Nanobody mutations against the ATP synthase F1 epsilon subunit from Bacteroidota

Target sequence: MLLEIISPDKIIYSGEVTLVQLPGTKSSFEILKNHAHIISTLKKGTIRLIETGGTEKTFPVDGGLVENENNKIVVLTGGF

Starting nanobody, numbered sequentially rather than by an antibody scheme: EVQLVESGGGLVQAGGSLRLSCVASGITIENKAFAWYRQPPGNERDWVATIALGATMYADSVKGRFTVSRDNAKNTLYLQMNSLEPEDTATYYCWDLLRQIWGQGTLVTVSS

In silico complex, binder last:
């Protein structure tokens, strides 16, 4: 899957991942390969991801929006 | 090829209203996330509003004055702008979140 974490004016992260965990406004959830189309709002929390090579990374967010379709995940954060 | 085309900008007096349109081609807008951004003269782009399924979100500076909506039959996004102020002067862009595609922009000028 391709993950991009962006703010209104810059790219915060871009990489190939096998898992993304997101702080959804109702509950935390995960996106894996071939996950159905989803759009969700995010609350303040931490994005956790695992890169294709197995490396784990985390990114703080103050809220935002995520859309996933066809193994492409875009998180918009900042400016909220 | 996916394209977004904004229109409806122009000159308006403070306190007035405008409705901006963003017509999409090459995709359907139904069940997709879009945003409106604005770029004031000589400044960076600022987030204005987002529409995603049953959710809408607004920057604090426009809450209560601006409303984002969509018409799926016309494949068109709207930004209704009321109680306009001189600081709302900017080029307004619609933006496709997932594909990260920008429109060409429409200029809004609010005179005092």
């Amino acid at each position: 899957m391709l993950l991009e974490i962006i703010s209104p004016d810059k790219i915060i992260y871009s990489g190939e991942v096998t898992l993304v965990q997101l702080p959804g406004t109702k509950s935390s959830f995960e996106i894996l390969k071939n996950h159905a189309h989803i759009i969700s709002t995010l609350k303040k929390g931490t994005i956790r991801l695992i890169e294709t090579g197995g490396t784990e990374k985390t990114f703080p967010v103050d809220g935002g929006l995520v859309e996933n379709e066809n193994n492409k995940i875009v998180v918009l954060t900042g400016g909220f | 090829e996916v394209q977004l085309v904004e229109s409806g900008g122009g000159l308006v007096q403070a306190g007035g209203s405008l409705r901006l349109s963003c017509v999409a081609s090459g995709i359907t807008i139904e069940n997709k996330a879009f945003a409106w951004y604005r770029q004031p003269p000589g400044n960076e782009r600022d987030w204005v509003a987002t529409i995603a399924l049953g959710a809408t979100m607004y920057a604090d500076s426009v809450k209560g004055r601006f409303t984002v909506s969509r018409d799926n039959a016309k494949n068109t996004l709207y930004l209704q702008m009321n109680s306009l102020e001189p600081e709302d002067t900017a080029t307004y862009y619609c933006w496709d979140l997932l594909r990260q595609i920008w429109g060409q922009g429409t200029l809004v000028t609010v005179s005092s």

All structures and outcomes here come from computational prediction, not measurement, and real binding may differ.

Trial 1. The mutations p.Lys32Pro/p.Leu97Pro replaced a CDR1 lysine that grazed target Ile39, Glu67 and Glu69, and a CDR3 leucine that lay against target Leu65, Val74 and Leu76. Applied to the starting design, the first baseline, they were predicted to disfavor binding. No reliable binding arrangement emerged. Proline restricts the backbone and lacks an amide hydrogen, so either loop may have been distorted.

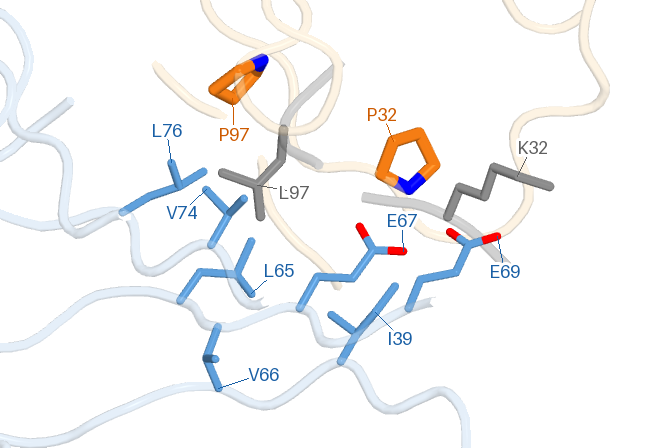
Mutations p.Lys32Pro/p.Leu97Pro near target Ile39, Leu65, Glu67 and Leu76, with old side chains gray, new ones orange and target residues blue. Throughout, dashed lines are the polar contacts of just the one model drawn; the description keeps to bonds found in a majority of the models.

Trial 2. In p.Leu53Ile/p.Leu98Lys, CDR2 Leu53 had touched target Ile39, while CDR3 Leu98 had rested on target Glu67, Glu69, Lys72 and Val74, with a backbone hydrogen bond to Lys72. Compared with the baseline, the pair was predicted to reduce affinity. Its placement was uncertain. Lysine may have suited this partly nonpolar pocket poorly, despite the nearby glutamates.

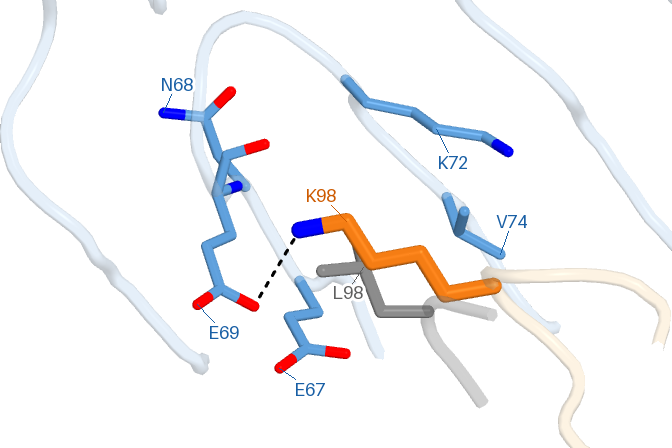
Mutation p.Leu98Lys beside target Glu67, Glu69, Lys72 and Val74.

Trial 3. The pair p.Thr50Arg/p.Ala52Leu enlarged two CDR2 residues: Thr50 had brushed target Leu65 and Phe80, and Ala52 had sat against Leu65. Following these mutations, the modelled complex was less stable. It had no dependable geometry, perhaps because of crowding or a charge placed against a hydrophobic surface.

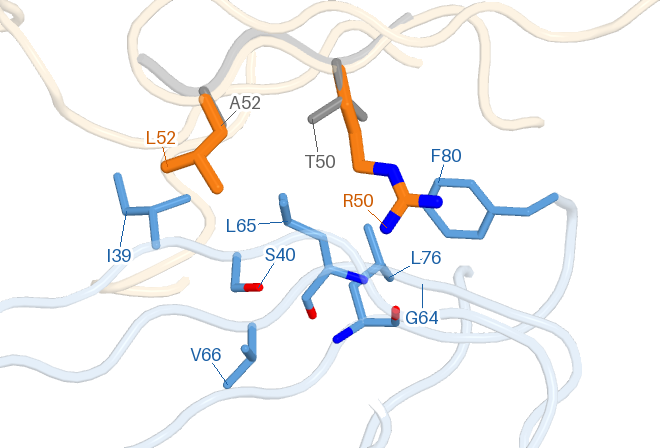
Mutations p.Thr50Arg/p.Ala52Leu overlaid on the baseline's pose, near target Leu65 and Phe80.

Trial 4. On its own, p.Leu98Val shortened the side chain lying between target Glu67, Glu69, Lys72 and Val74. It was predicted to disfavor binding. The nanobody could not be placed convincingly. Valine is also hydrophobic but branches closer to the backbone, so leucine's reach and shape probably mattered.

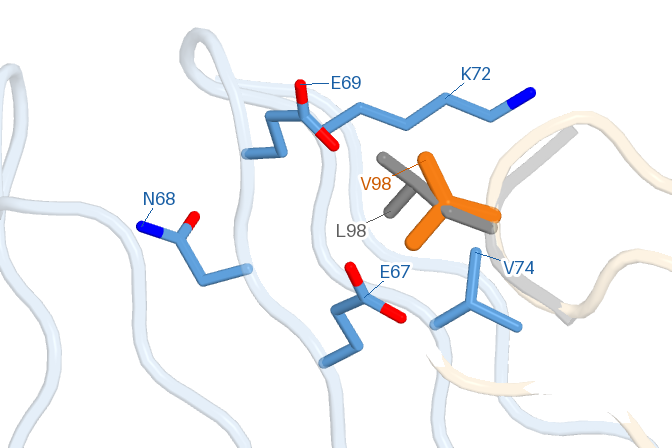
Mutation p.Leu98Val among target Glu67, Glu69, Lys72 and Val74.

Trial 5. The mutations p.Leu53Ala/p.Leu97Tyr replaced the leucines contacting target Ile39 and the target's Leu65, Val74 and Leu76 patch, respectively. They were predicted to roughly preserve affinity, and the baseline stayed. The nanobody shifted: Tyr97 met target Ile6 and Leu76, and Ala53 skimmed target Thr41 and Leu65. New packing on target Phe80 may have offset losses such as binder Ala33's backbone hydrogen bond to target Glu67.

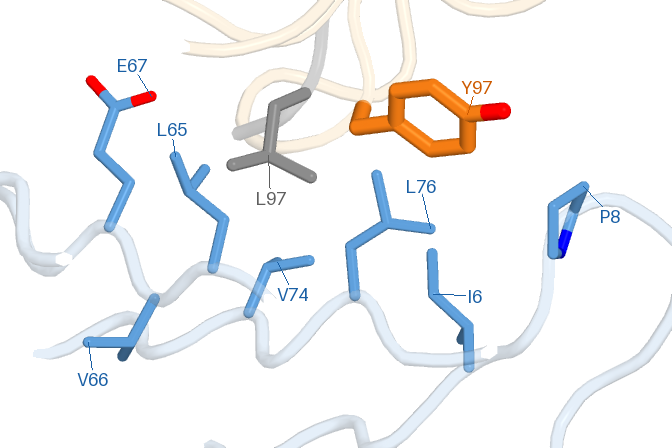
Mutation p.Leu97Tyr near target Ile6, Leu65, Val74 and Leu76.

Trial 6. Before p.Ala33Gly/p.Trp95Tyr, CDR1 Ala33 had touched target Ile39 and hydrogen-bonded through its backbone to target Glu67, while CDR3 Trp95 had covered target Ile6 and Leu76. The resulting complex was computed to be less stable. Its arrangement was unresolved. Both mutations removed nonpolar surface, and glycine may also have loosened the loop.

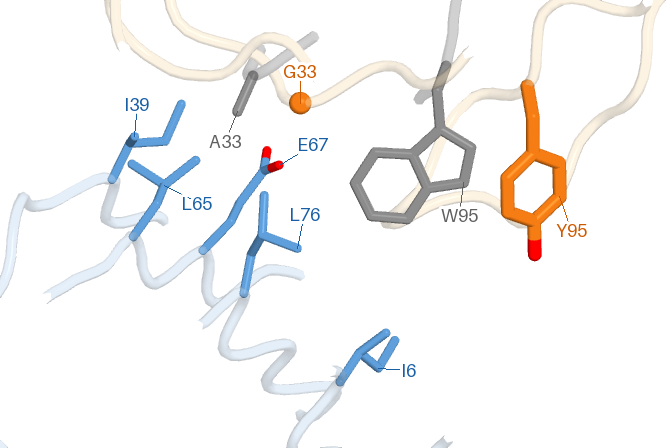
Mutations p.Ala33Gly/p.Trp95Tyr near target Ile6, Ile39, Glu67 and Leu76.

Trial 7. In CDR2, p.Leu53Phe/p.Ala55Val altered the leucine on target Ile39 and an alanine just reaching target Thr41. The pair was about binding-neutral in the prediction and was not kept. Phe53 and Val55 only grazed those same partners, suggesting that the extra bulk found little to grip.

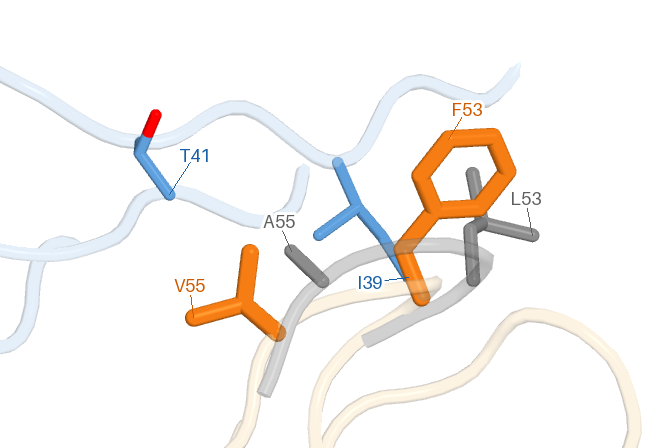
Mutations p.Leu53Phe/p.Ala55Val beside target Ile39 and Thr41.

Trial 8. The single mutation p.Ala33Met lengthened the residue that touched target Ile39 and bonded to target Glu67. It was predicted to enhance affinity and became the baseline. Met33 kept the backbone hydrogen bond and reached target Leu65 and Val74, probably filling hydrophobic space that alanine had left empty. Binder Arg99 gained a salt bridge to target Glu67, although some packing by binder Tyr37, Trp95 and Leu97 was lost.

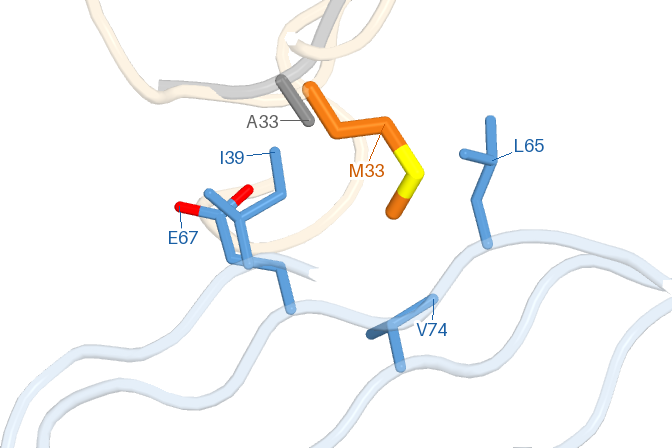
Mutation p.Ala33Met near target Ile39, Leu65, Glu67 and Val74.

Trial 9. The pair p.Met57Glu/p.Leu98Gln replaced CDR2 Met57, then on target Leu65, and Leu98, then on target Glu67, Asn68, Glu69 and Val74. The modelled complex became less stable. Glu57 lay against target Phe80, while Gln98 retained Glu67 and Val74 and hydrogen-bonded to the backbone of target Lys72. That bond apparently could not repay the loss of hydrophobic side chains at one or both sites.

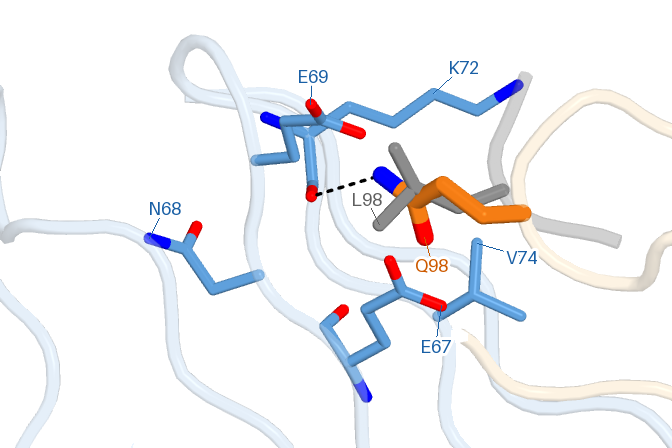
Mutation p.Leu98Gln among target Glu67, Asn68, Glu69, Lys72 and Val74.

Trial 10. With p.Arg99Ser, CDR3 gave up the arginine that formed salt bridges to target Glu67 and Glu69. This was predicted to strongly disfavor binding. No trustworthy complex remained. Short, neutral serine could not replace those bridges, which pointed to charge pairing as an anchor.

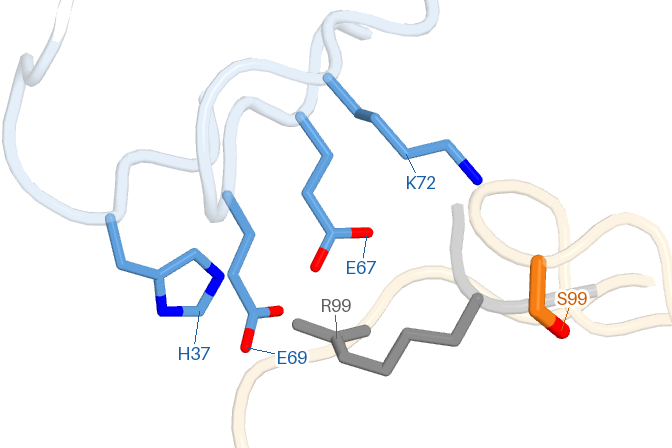
Mutation p.Arg99Ser near target Glu67 and Glu69.

Trial 11. The mutations p.Leu53Phe/p.Leu97Asn changed Leu53, then against target Ile39 and Ser40, and Leu97, by then only lightly touching target Ile6, Val74 and Leu76. They were predicted to reduce affinity. The binding mode was uncertain. Since Phe53 had been tolerated in trial 7, polar Asn97 facing hydrophobic residues was the likelier cause.

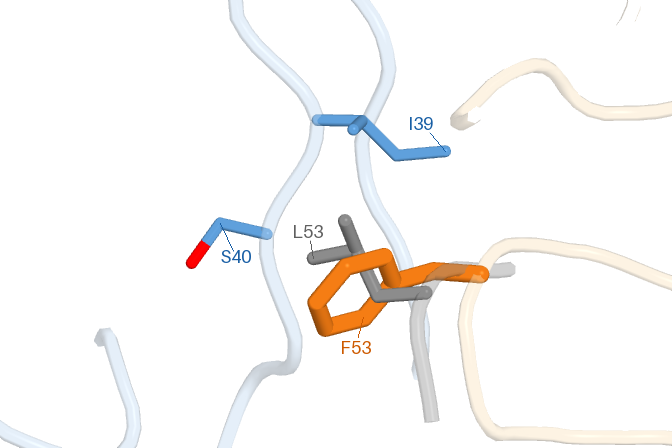
Mutation p.Leu53Phe beside target Ile39 and Ser40.

Trial 12. The mutation p.Ala59Leu enlarged a CDR2 residue with no persistent target contact. The modelled complex was about equally stable, so the baseline was unchanged. Leucine found no lasting partner either, suggesting that this position lay outside the interface.

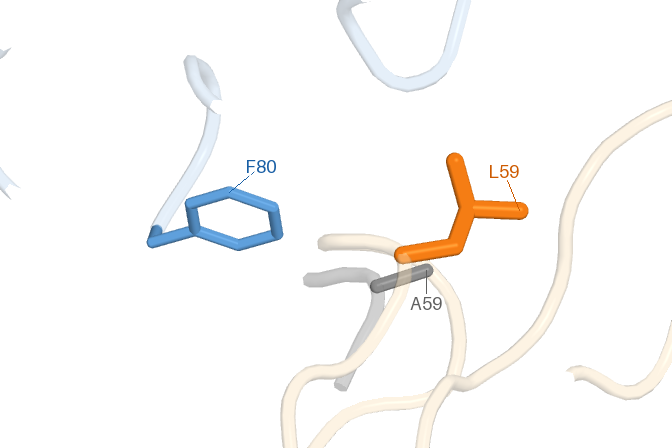
Mutation p.Ala59Leu shown with target Phe80.

Trial 13. In p.Thr50Ile/p.Ala55Gly, Thr50 had leaned on target Leu76, and Ala55 had brushed target Thr41 and Leu65. The pair was computed to be roughly binding-neutral and was set aside. Ile50 touched target Pro8 as well as Leu76, and Gly55 skimmed target Phe80. Binder Met57 moved from Leu65 to Pro8, so packing seemed to be redistributed more than improved.

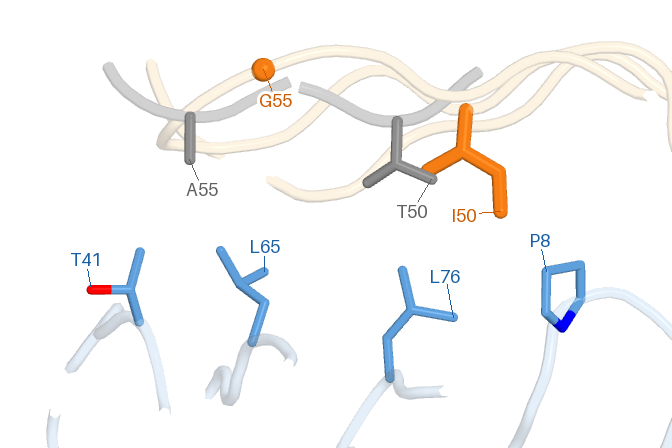
Mutations p.Thr50Ile/p.Ala55Gly near target Pro8, Thr41, Leu65 and Leu76.

Trial 14. Alone, p.Leu98His replaced the leucine against target Glu67, Asn68, Glu69 and Val74. It was predicted to reduce affinity. His98 kept most of those neighbors and hydrogen-bonded to the backbone of target Lys72, so the contacts did not explain the decline. A flat, polar ring may simply have fitted less well than leucine.

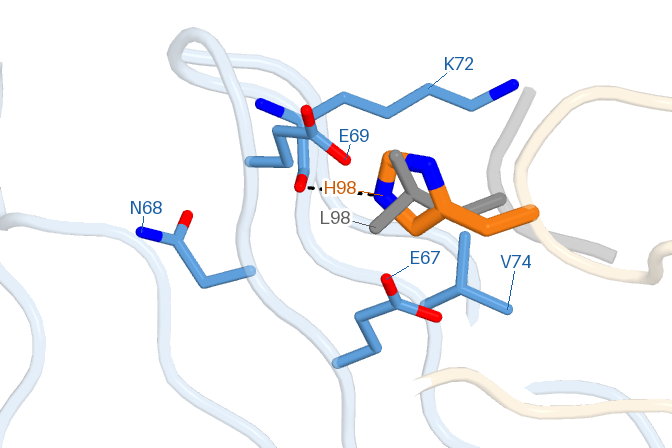
Mutation p.Leu98His among target Glu67, Glu69, Lys72 and Val74.

Trial 15. The pair p.Lys32Tyr/p.Arg99Tyr replaced the lysine grazing target Ile39 and Glu67 and the arginine paired with target Glu67 and Glu69. The complex was predicted to be much less stable. No clear docking emerged. Both positive charges beside the glutamates were gone, and trial 10 suggested that losing Arg99 would have been enough.

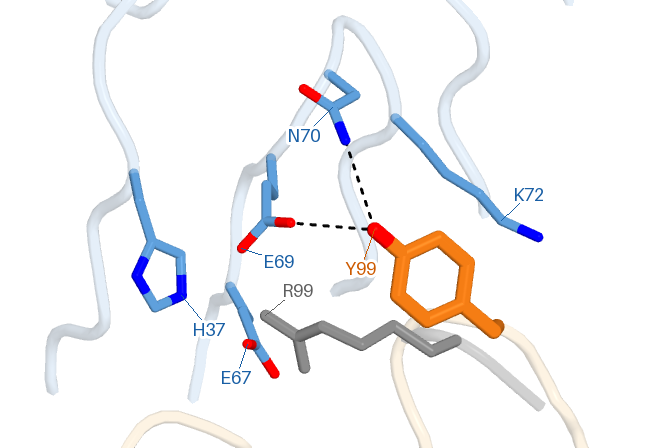
Mutation p.Arg99Tyr near target Glu67, Glu69 and Lys72.

Trial 16. For p.Ala52Arg/p.Leu98Val, the old alanine had nestled against target Ile39 and Leu65, and the leucine against target Glu67, Asn68, Glu69 and Val74. Together the mutations strongly disfavored binding in the prediction. The nanobody's position was unresolved. Val98 had already been harmful alone, and a bulky charge at position 52 may have compounded that.

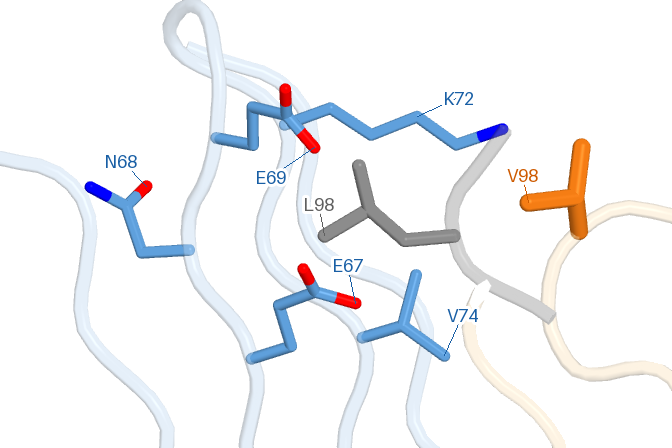
Mutation p.Leu98Val beside target Glu67, Asn68, Glu69 and Val74.

Trial 17. The mutations p.Lys32Arg/p.Leu97Ile changed two loosely engaged residues, Lys32 near target Ile39 and Glu67, and Leu97 near target Ile6, Val74 and Leu76. They were predicted to enhance affinity, and both joined the baseline. Arg32 formed salt bridges with target Glu67 and Glu69, while binder Arg99 lost its bridge to Glu67. Ile97 settled on Leu76, and binder Met33 gained target Ile39, Val66 and Leu76. Arginine's broad charged group and the fuller packing could both have helped.

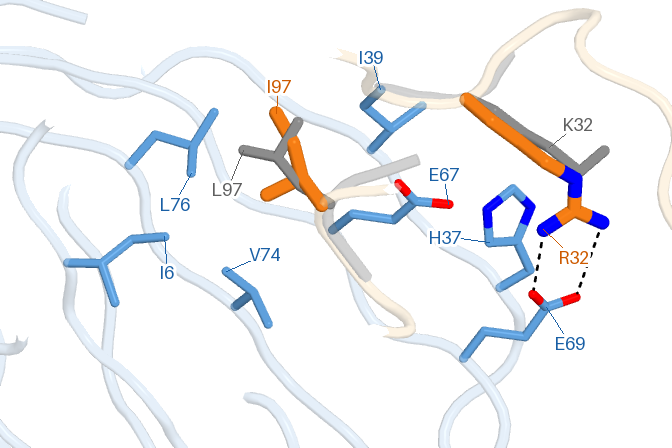
Mutations p.Lys32Arg/p.Leu97Ile near target Ile39, Glu67, Glu69 and Leu76.

Trial 18. In CDR2, p.Ala55Gln/p.Met57Gln replaced an alanine lacking steady target contact and a methionine then lying on target Phe80. The modelled complex was much more stable, and both mutations were carried forward. Gln55 lightly touched target Thr41 and Leu65, and Gln57 remained on Phe80. These modest changes did not account for so large a gain, and neither glutamine was tested alone.

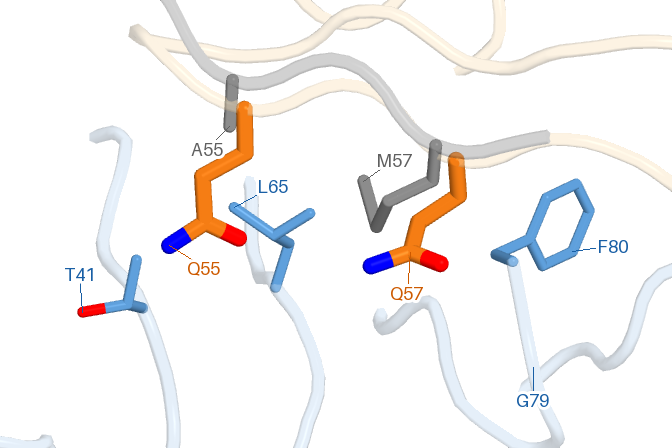
Mutations p.Ala55Gln/p.Met57Gln near target Thr41, Leu65 and Phe80.

Trial 19. Before p.Arg32Lys/p.Thr50Ile, Arg32 had lain on target Ile39 and bridged target Glu67 and Glu69, and Thr50 had touched target Phe80. The pair was predicted to strongly disfavor binding. Lys32 touched Glu67 without forming salt bridges. Ile50 contacted Phe80 and target Leu76, while binder Met33 and Ile97 lost Leu76. Because Ile50 had been tolerated in trial 13, losing arginine was the likelier cause, though Ile50 may also have displaced its neighbors.

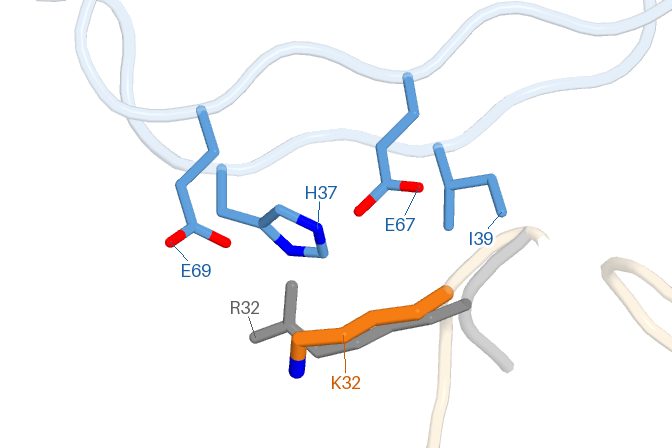
Mutation p.Arg32Lys near target Ile39, Glu67 and Glu69.

The best design came from trial 18 and carried p.Lys32Arg/p.Ala33Met/p.Ala55Gln/p.Met57Gln/p.Leu97Ile. It was predicted to bind far better than the starting nanobody, with a confidently modelled interface.

Final sequence: EVQLVESGGGLVQAGGSLRLSCVASGITIENRMFAWYRQPPGNERDWVATIALGQTQYADSVKGRFTVSRDNAKNTLYLQMNSLEPEDTATYYCWDILRQIWGQGTLVTVSS

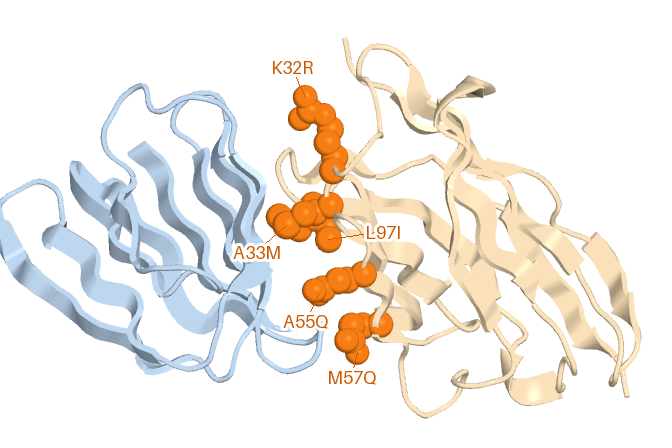
The whole final complex, with the target pale blue, the nanobody pale orange and side chains differing from the start as orange spheres.

The predictions favored a binder that covered the target's hydrophobic strand surface and paired with the glutamates beside it. Methionine at binder position 33 reached target Leu65, Val66, Val74 and Leu76 while its backbone bonded to target Glu67. Binder Ile97 and Trp95 covered target Leu76 and Ile6, respectively. Arginine was favored at binder positions 32 and 99, facing target Glu67 and Glu69, and leucine at 98 outperformed every replacement tried. Glutamines at binder positions 55 and 57 were favored as a pair, for unclear reasons, while 53 and 59 seemed tolerant.

The predictions argued most directly against removing the binder's Arg99 or replacing its Leu98. With less certainty, since these mutations came in pairs, they also disfavored bulky residues at binder position 52, asparagine at 97, proline at 32 or 97, and shrinking the side chains at 33 and 95.